# Designing a minibinder against UPF0235 protein COU77_04095

Target, from Candidatus Peregrinibacteria: MLQIFHQQLKDNGVVTFTVRVRPHASESRVTGFLDDGSVKIQLAAAAEGGKANREVTRFLAKEFDVPFGNIEMLSGKTNRVKVVRIRM

Starting binder: SSAESELEERYERTRILSKILISQMRSLIRDNLRESSNPRFKAELARIEREVDDYERKLGSAPPSDYRRLYNELSAVLVRLDRLVNANQ

Co-folded model of the target and the binder:
């Protein structure tokens, strides 16, 4: 599902996109895309902003095979939409 | 050649991702315009929306060699938009 973002990261050293998160899931995984191209992710974490942000960061670091510190997570006030920047 | 084909694929991928960023920014702007009654915040969103519209026009007329730069500039606008949203709502 994330192949276009993987390839962009490899080609340009950086990729930026939005994610929509759903907390309180039994496992963290990509569940699809919204019409605007935002990545839908369910999270095995509580909704509290710090916990959700750490889990999204952990999940994406594993998914993109980069260190945790290479992921910049900006949380919105609503916590539903998050801006992600991933660097190689 | 294989190298030329790879470059064309990279250009097209970067163009597609730029269009996705534009769509994501517009969605975020639309949602915040709908949810907020703060006129100063809404005016700032409208300014960023005009910036996004300008980038869409630039992307439509740019040579492929500019796509990486435009993508990076759009990414910075999205980060700035996110910071605005967090600071005001």
């Amino acid at each position: 599902m994330l192949q276009i973002f993987h390839q962009q990261l490899k080609d340009n050293g950086v990729v930026t996109f939005t994610v929509r998160v759903r907390p309180h899931a039994s496992e963290s995984r990509v569940t699809g895309f919204l019409d605007d191209g935002s990545v839908k992710i369910q999270l095995a974490a509580a909704a509290e902003g710090g916990k959700a942000n750490r889990e999204v960061t952990r999940f994406l670091a594993k998914e993109f095979d980069v260190p945790f510190g290479n992921i910049e997570m900006l949380s919105g006030k609503t916590n539903r939409v998050k801006v992600v920047r991933i660097r190689m | 050649s294989s190298a030329e084909s790879e470059l064309e694929e990279r250009y097209e991928r970067t163009r597609i991702l730029s269009k996705i960023l534009i769509s994501q920014m517009r969605s975020l702007i639309r949602d915040n315009l709908r949810e907020s009654s703060n006129p100063r915040f809404k005016a700032e969103l409208a300014r960023i929306e005009r910036e996004v519209d300008d980038y869409e026009r630039k992307l439509g007329s740019a040579p492929p060699s500019d796509y990486r730069r435009l993508y990076n500039e759009l990414s910075a606008v999205l980060v700035r938009l996110d910071r605005l949203v967090n600071a005001n709502q």

Every structure and binding effect described here is computed, and none has been measured.

## Variant 1

Q: If the binder swap Ser23→Gly were made, would it beat the reference (the best design so far, here the starting one) at binding the target?

A: Probably not; it is predicted to fall far short. Ser23, in the binder's first helix, rests against target Asp36 and hydrogen-bonds to its backbone. With glycine, no reliable bound arrangement emerges. Glycine has no side chain and makes helices more flexible, which this starting sequence may be unable to afford.

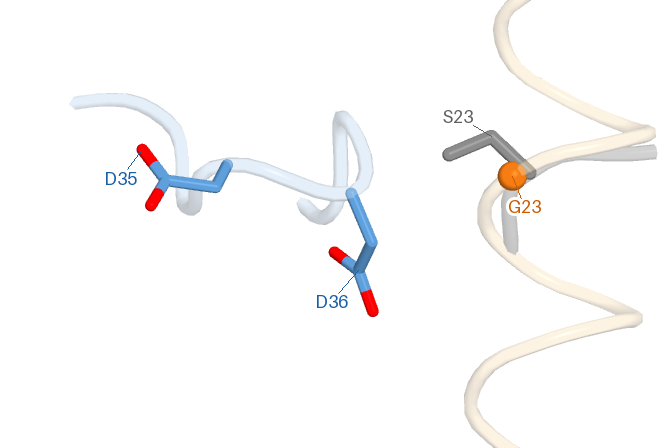
Ser23→Gly near target Asp35 and Asp36, with the old side chain in gray, the new in orange and target residues in blue. Here and below, any dashes link polar atoms that lie close in one sampled model; a bond that most other predictions lack is treated as absent in the text.

## Variant 2

Q: Is Gln24→Met/Gln89→Glu worth synthesizing for tighter binding?

A: No, it is predicted to bind worse. Gln24, in the first helix, hydrogen-bonds to the backbone of target Thr18 and Gly37. Methionine lies against both and reaches Phe17, but cannot replace those bonds. Binder position 89, at the chain's end, only grazes the target either way. The lost bonds are the likelier cause, though the swaps are not separated.

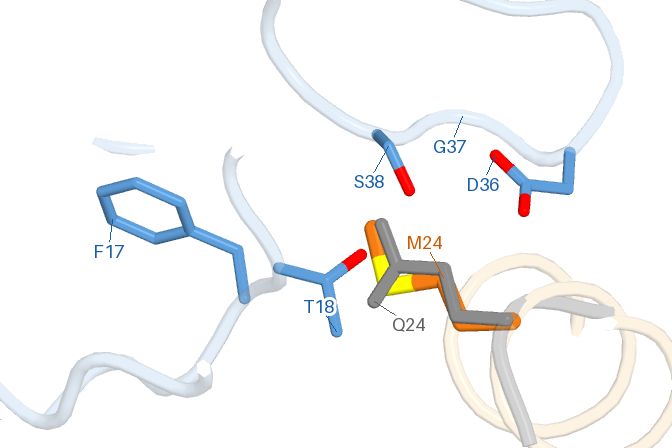
Gln24→Met beside target Phe17, Thr18 and Gly37.

## Variant 3

Q: Does Leu21→Phe weaken or strengthen predicted binding?

A: It weakens it greatly. Leu21, in the first helix, just brushes target Thr16, whereas phenylalanine presses against it. Nearby, binder Ser23 loses target Asp36, and binder Gln24 trades its backbone bond with target Thr18 for one with Asp36. In this setting, the ring may nudge the helix out of place.

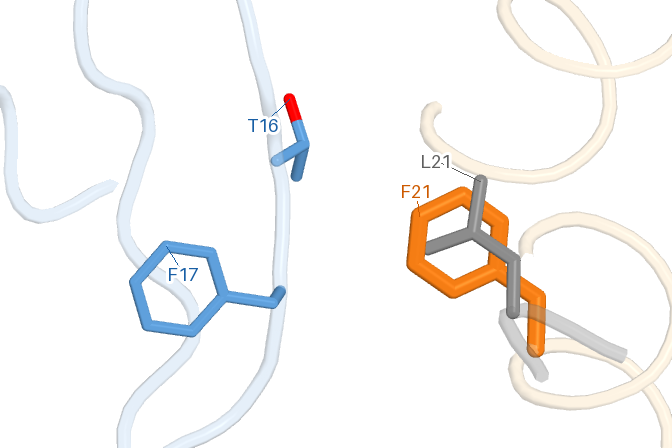
Leu21→Phe beside target Thr16 and Phe17.

## Variant 4

Q: How would you characterise the computed outcome of Gln24→Asn?

A: Impaired binding. Asparagine keeps the amide but is one carbon shorter. It hydrogen-bonds to target Thr18 and the Asp36 backbone, yet gives up glutamine's bonds to the Thr18 and Gly37 backbone. Reach seems to matter here as well as polarity.

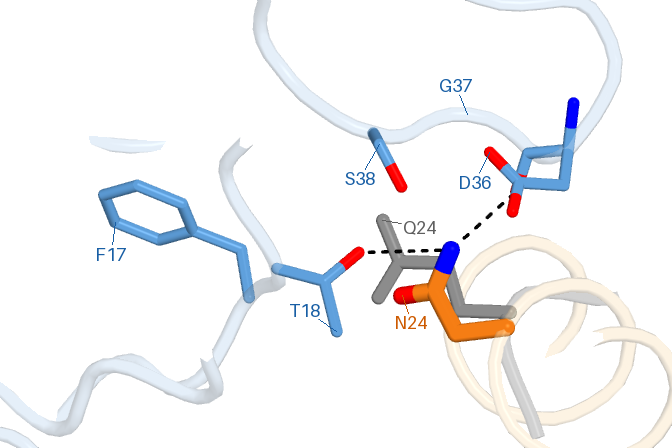
Gln24→Asn among target Thr18, Asp36 and Gly37.

## Variant 5

Q: Does Arg13→Tyr/Arg68→Ile/Asp82→Glu improve complementarity with the target?

A: No, predicted binding worsens sharply, and the complex cannot be modelled with confidence. In the reference, first-helix Arg13 forms a salt bridge with target Asp11 and lies against Ile4 and Gln7. In the third helix, Arg68 hydrogen-bonds to target Asn12, and Asp82 sits against target Leu74 and Val83. Losing the arginines' polar contacts could hurt, as could a longer acid beside greasy residues.

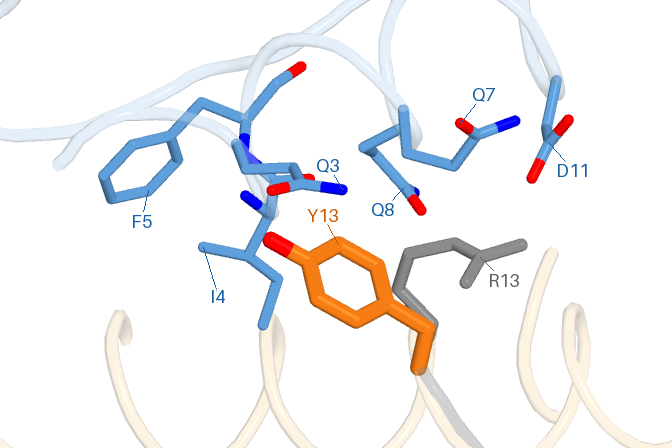
Arg13→Tyr, laid onto the earlier design's pose, near target Ile4, Gln7 and Asp11.

## Variant 6

Q: Which tag fits the prediction for Met25→Ser: better, worse or tie?

A: Better, by a wide margin, and this variant becomes the reference. Neither side chain at this first-helix position keeps steady contact with the target. Elsewhere, binder Asp82 and Asn86 gain backbone hydrogen bonds to target Ser75 and Gly76, while binder Ser23 loses its bond to target Asp36. The smaller residue may let the helices settle differently, but direct contacts do not explain the gain.

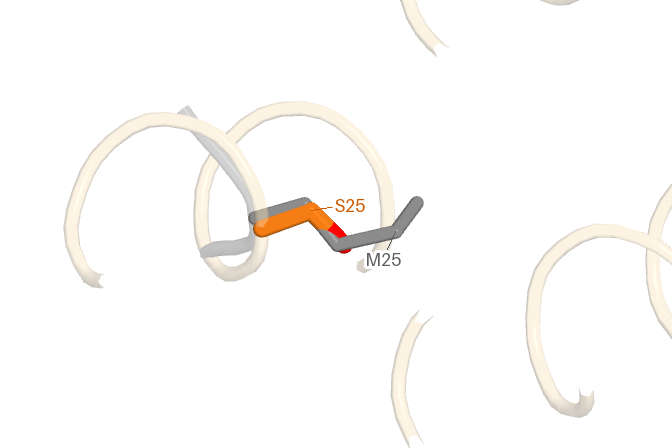
Met25→Ser, with no target residue close enough to be drawn.

## Variant 7

Q: Assuming Tyr55→Lys/Asp82→Ala were built, would it bind better than the reference?

A: Most likely, yes; the predicted gain makes it the new reference. Position 55, in the binder's second helix, has no lasting target contact. At binder position 82, alanine gives up aspartate's hydrogen bonds to target Ser75 but stays against Leu74 and Val83. Removing a charge from that hydrophobic patch plausibly helps, although Lys55 could contribute indirectly.

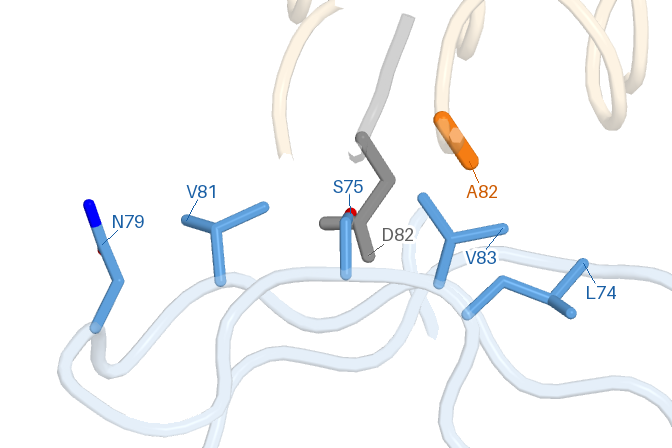
Asp82→Ala near target Leu74, Ser75 and Val83.

## Variant 8

Q: Would Leu17→Met be worth making to tighten binding?

A: Probably not; predicted binding looks unchanged. Both side chains reach from the first helix to target Ile4, Phe5 and Gln8. They are similar in size and hydrophobicity, so the patch seems to accept either. Leu17 stays.

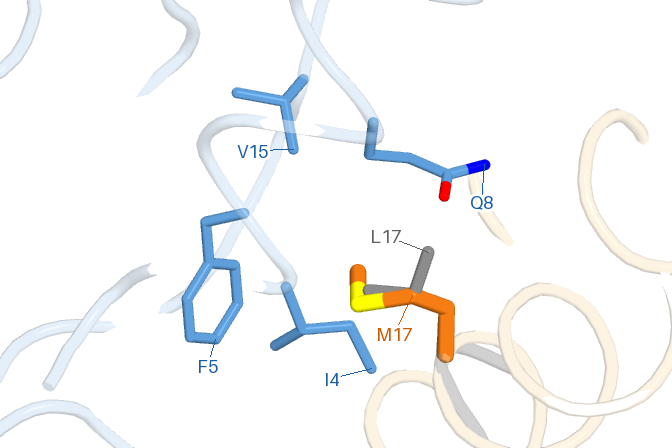
Leu17→Met against target Ile4, Phe5 and Gln8.

## Variant 9

Q: Is Ala82→Met expected to weaken or strengthen binding?

A: Neither; it holds steady. Methionine keeps alanine's contacts with target Leu74 and Val83 and extends to Gly76, Val81 and Lys82. Meanwhile, binder Gln24 shifts away from target Gly37. There appears to be room for a flexible hydrophobic chain, but no net reward, so alanine remains.

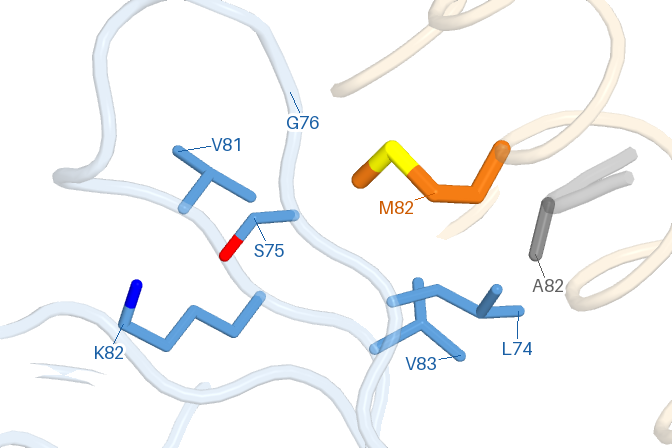
Ala82→Met near target Leu74, Gly76, Val81 and Val83.

## Variant 10

Q: What is the predicted binding outcome of Leu28→Phe/Leu78→Phe?

A: Essentially unchanged binding, so neither swap is kept. In the first helix, Phe28 settles against target Ser75, Val81 and Val83, where leucine made only glancing contact. In the third, Phe78 retains target Thr16, Phe17 and Val83 but loses Thr18. The rings seem to fit without improving on the leucines, though opposing effects could cancel.

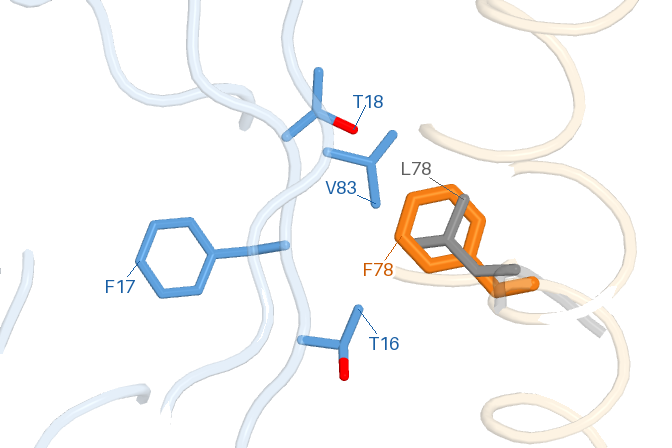
Leu78→Phe over target Thr16, Phe17, Thr18 and Val83.

## Variant 11

Q: Does Ser27→Met/Val79→Tyr give a better fit to the target?

A: No, computed binding is much worse. Met27, in the first helix, still touches target Asp36 but loses serine's hydrogen bond to it. Tyr79, in the third, keeps valine's contact with target Leu74, reaches Arg85 and hydrogen-bonds to Glu72. These additions do not rescue the pair; the missing Asp36 bond or tyrosine's bulk could be responsible.

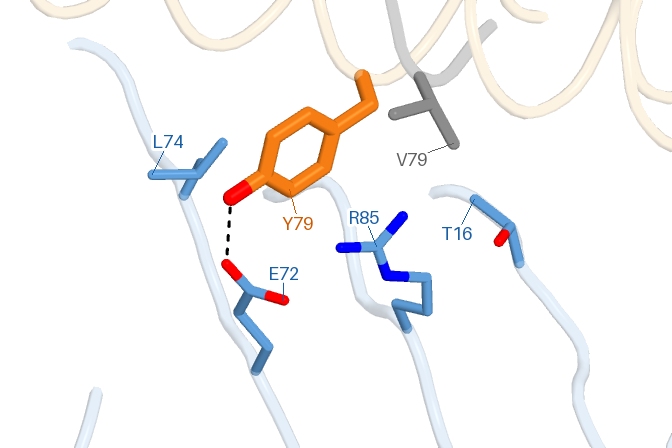
Val79→Tyr near target Glu72, Leu74 and Arg85.

## Variant 12

Q: Is Ser75→Thr predicted to be better, worse or a tie?

A: A tie. Serine and threonine at this third-helix position both just skim target Thr16. The extra methyl group finds no new partner, and the reference stands.

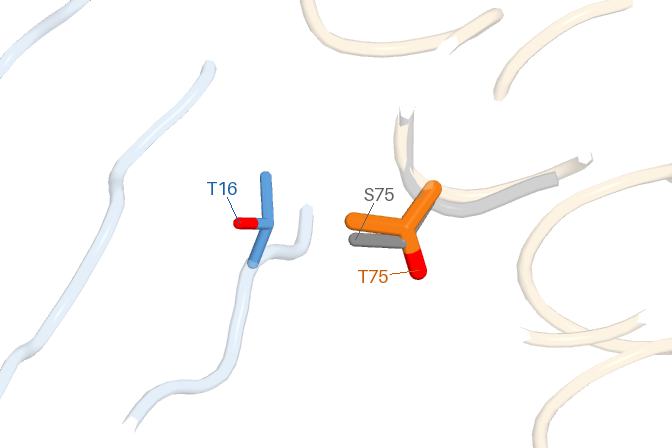
Ser75→Thr near target Thr16.

## Variant 13

Q: If Ser23→Gly/Ser75→Asp/Leu78→Phe were built, would it outdo the reference?

A: Most likely, yes; predicted binding improves, and all three swaps carry forward. Binder Asp75 hydrogen-bonds to target Thr16 and forms a salt bridge with target Arg85, engaging a charge that serine left unused. Phe78 again covers target Thr16, Phe17 and Val83, while Gly23 loses serine's bond to target Asp36.

The salt bridge is the most plausible source of the gain, although it is not tested alone. Gly23, so damaging in the starting design, is tolerated in this company.

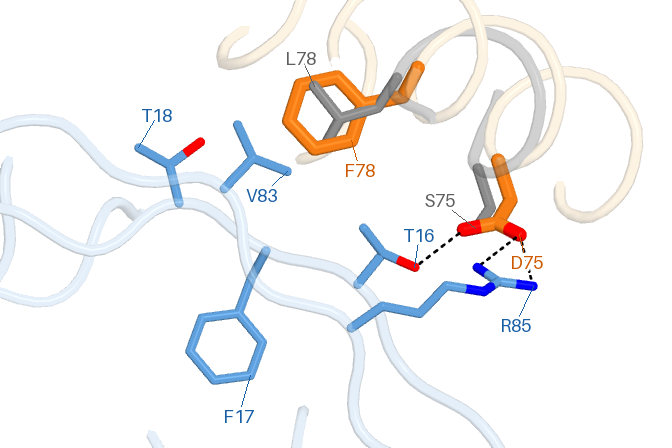
Leu78→Phe and Ser75→Asp near target Thr16, Phe17, Val83 and Arg85.

## Variant 14

Q: For tighter binding, does Leu17→Thr/Gln24→Phe/Ala82→Glu merit synthesis?

A: No, it is predicted to bind far worse, with no trustworthy placement on the target. Threonine offers less hydrophobic surface to target Ile4 and Phe5. Phenylalanine cannot make glutamine's side-chain hydrogen bonds around target Thr18, Asp36 and Gly37. Glutamate returns a charge to the target's Leu74 and Val83 patch. Any of these could contribute.

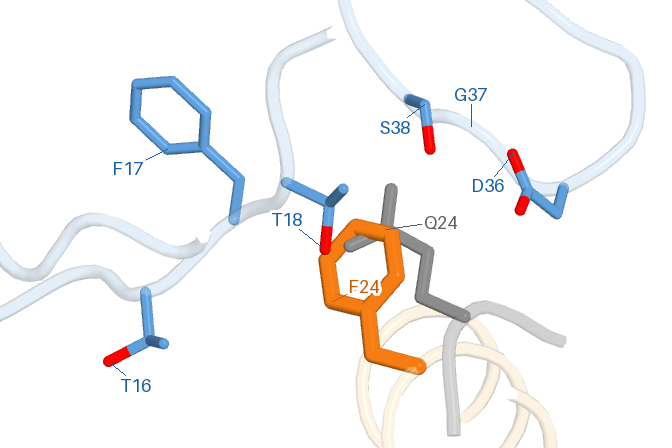
Gln24→Phe near target Thr18, Asp36 and Gly37.

## Variant 15

Q: Does Leu28→Val/Ala82→Val strengthen or weaken modelled binding?

A: It weakens it substantially. Val28 loses leucine's faint touch on target Val83. Val82 keeps target Leu74 and Val83 and adds Ser75, but binder Gln24 loses its backbone bond to target Thr18, and binder Ile20 leaves target Phe5. Valine branches close to the backbone and suits helices poorly, so either swap might disturb how the binder sits.

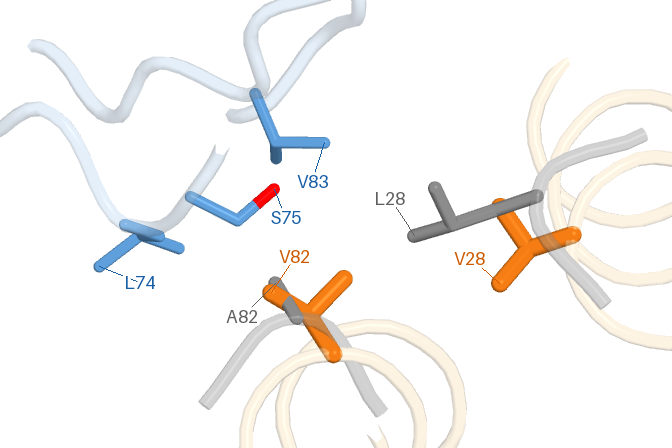
Ala82→Val and Leu28→Val near target Leu74, Ser75 and Val83.

## Variant 16

Q: How does predicted binding respond to Glu35→Asn?

A: It is unchanged. Neither residue at this late first-helix position holds a contact with the target, so the charge probably matters little. Glu35 is retained.

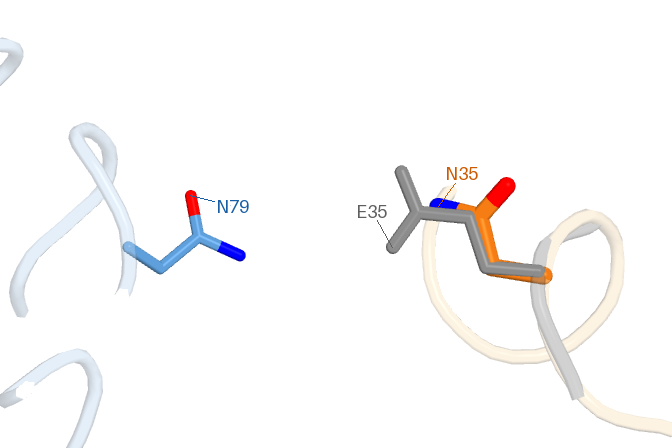
Glu35→Asn near target Asn79.

## Variant 17

Q: Does Phe78→Leu improve complementarity at the interface?

A: No, predicted binding stays about level. Leucine holds target Thr16 and Val83 and lets go of Phe17, which binder Gln24 now touches. Phe78 stays, but this reversal suggests the ring contributed little to the gain in variant 13.

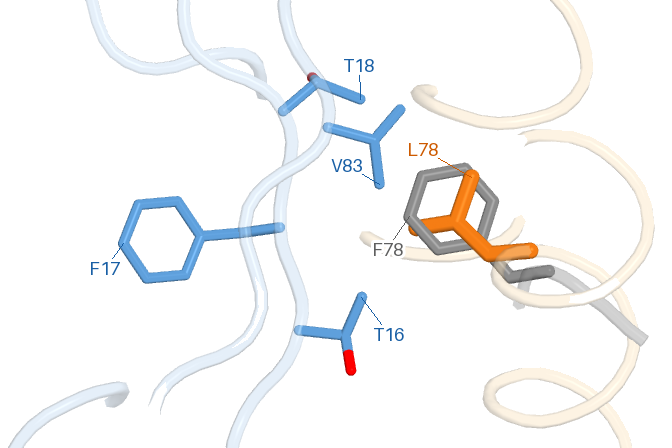
Phe78→Leu over target Thr16, Phe17 and Val83.

## Variant 18

Q: Better, worse or tie: what is predicted for Leu17→Tyr/Leu21→Phe/Glu35→Lys?

A: A tie, so none is adopted. Tyr17 keeps target Ile4, Phe5 and Gln8, adds Val15 and hydrogen-bonds to the Thr16 backbone. Binder Ile16 and Ile20, however, lose their hold on target Ile4 and Phe5, perhaps offsetting that. Lys35 only grazes target Asn79. Phe21 merely brushes target Thr16 this time, so its earlier penalty appears to depend on its surroundings.

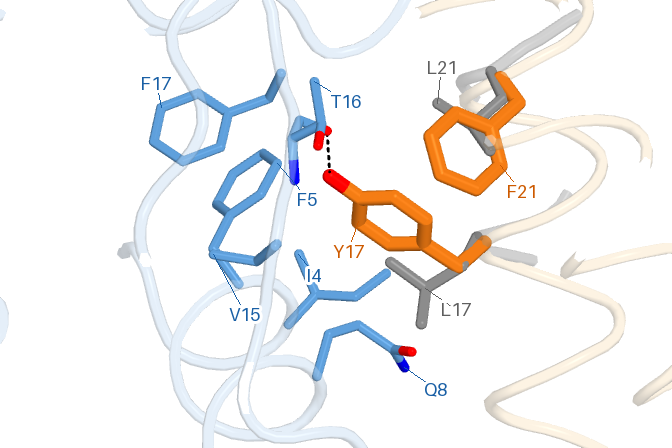
Leu17→Tyr and Leu21→Phe near target Ile4, Phe5, Gln8, Val15 and Thr16.

## What this target wants

The best design overall is variant 13, predicted to bind far better than the start, with a confidently modelled interface. It carries Ser23→Gly/Met25→Ser/Tyr55→Lys/Ser75→Asp/Leu78→Phe/Asp82→Ala.

Final binder: SSAESELEERYERTRILSKILIGQSRSLIRDNLRESSNPRFKAELARIEREVDDKERKLGSAPPSDYRRLYNELDAVFVRLARLVNANQ

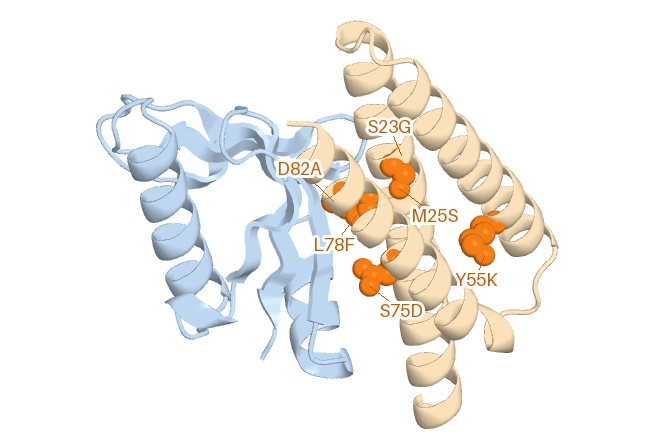
The final complex, with the target in pale blue, the binder in pale orange and side chains that differ from the start as orange spheres.

Along the binder's first helix, the predictions favor Arg10 and Arg13 opposite target Asp11, and sizeable side chains at 16, 17 and 20 covering target Ile4 and Phe5. Leucine or methionine serves at 17, as does tyrosine in the combination tried. They favor glutamine at 24 for hydrogen bonds around target Thr18, Asp36 and Gly37, and serine at 27 for target Asp36. Serine is preferred to methionine at 25, despite making no steady contact.

Along the third helix, they favor hydrophobic residues over target Leu74 and Val83: leucine or phenylalanine at 78, valine at 79, and alanine or methionine at 82. Complementary charges flank this patch, with binder Asp75 facing target Arg85 and binder Arg83 facing target Glu72.

The predictions discourage replacing binder Gln24. With less certainty, since these swaps came in groups, they also discourage an acid at 82, valines at 28 and 82, and losing the polar contacts of Arg13 or Ser27. Glycine at 23 and phenylalanine at 21 are risky in some backgrounds, and extra bulk that merely adds contact brings no predicted gain.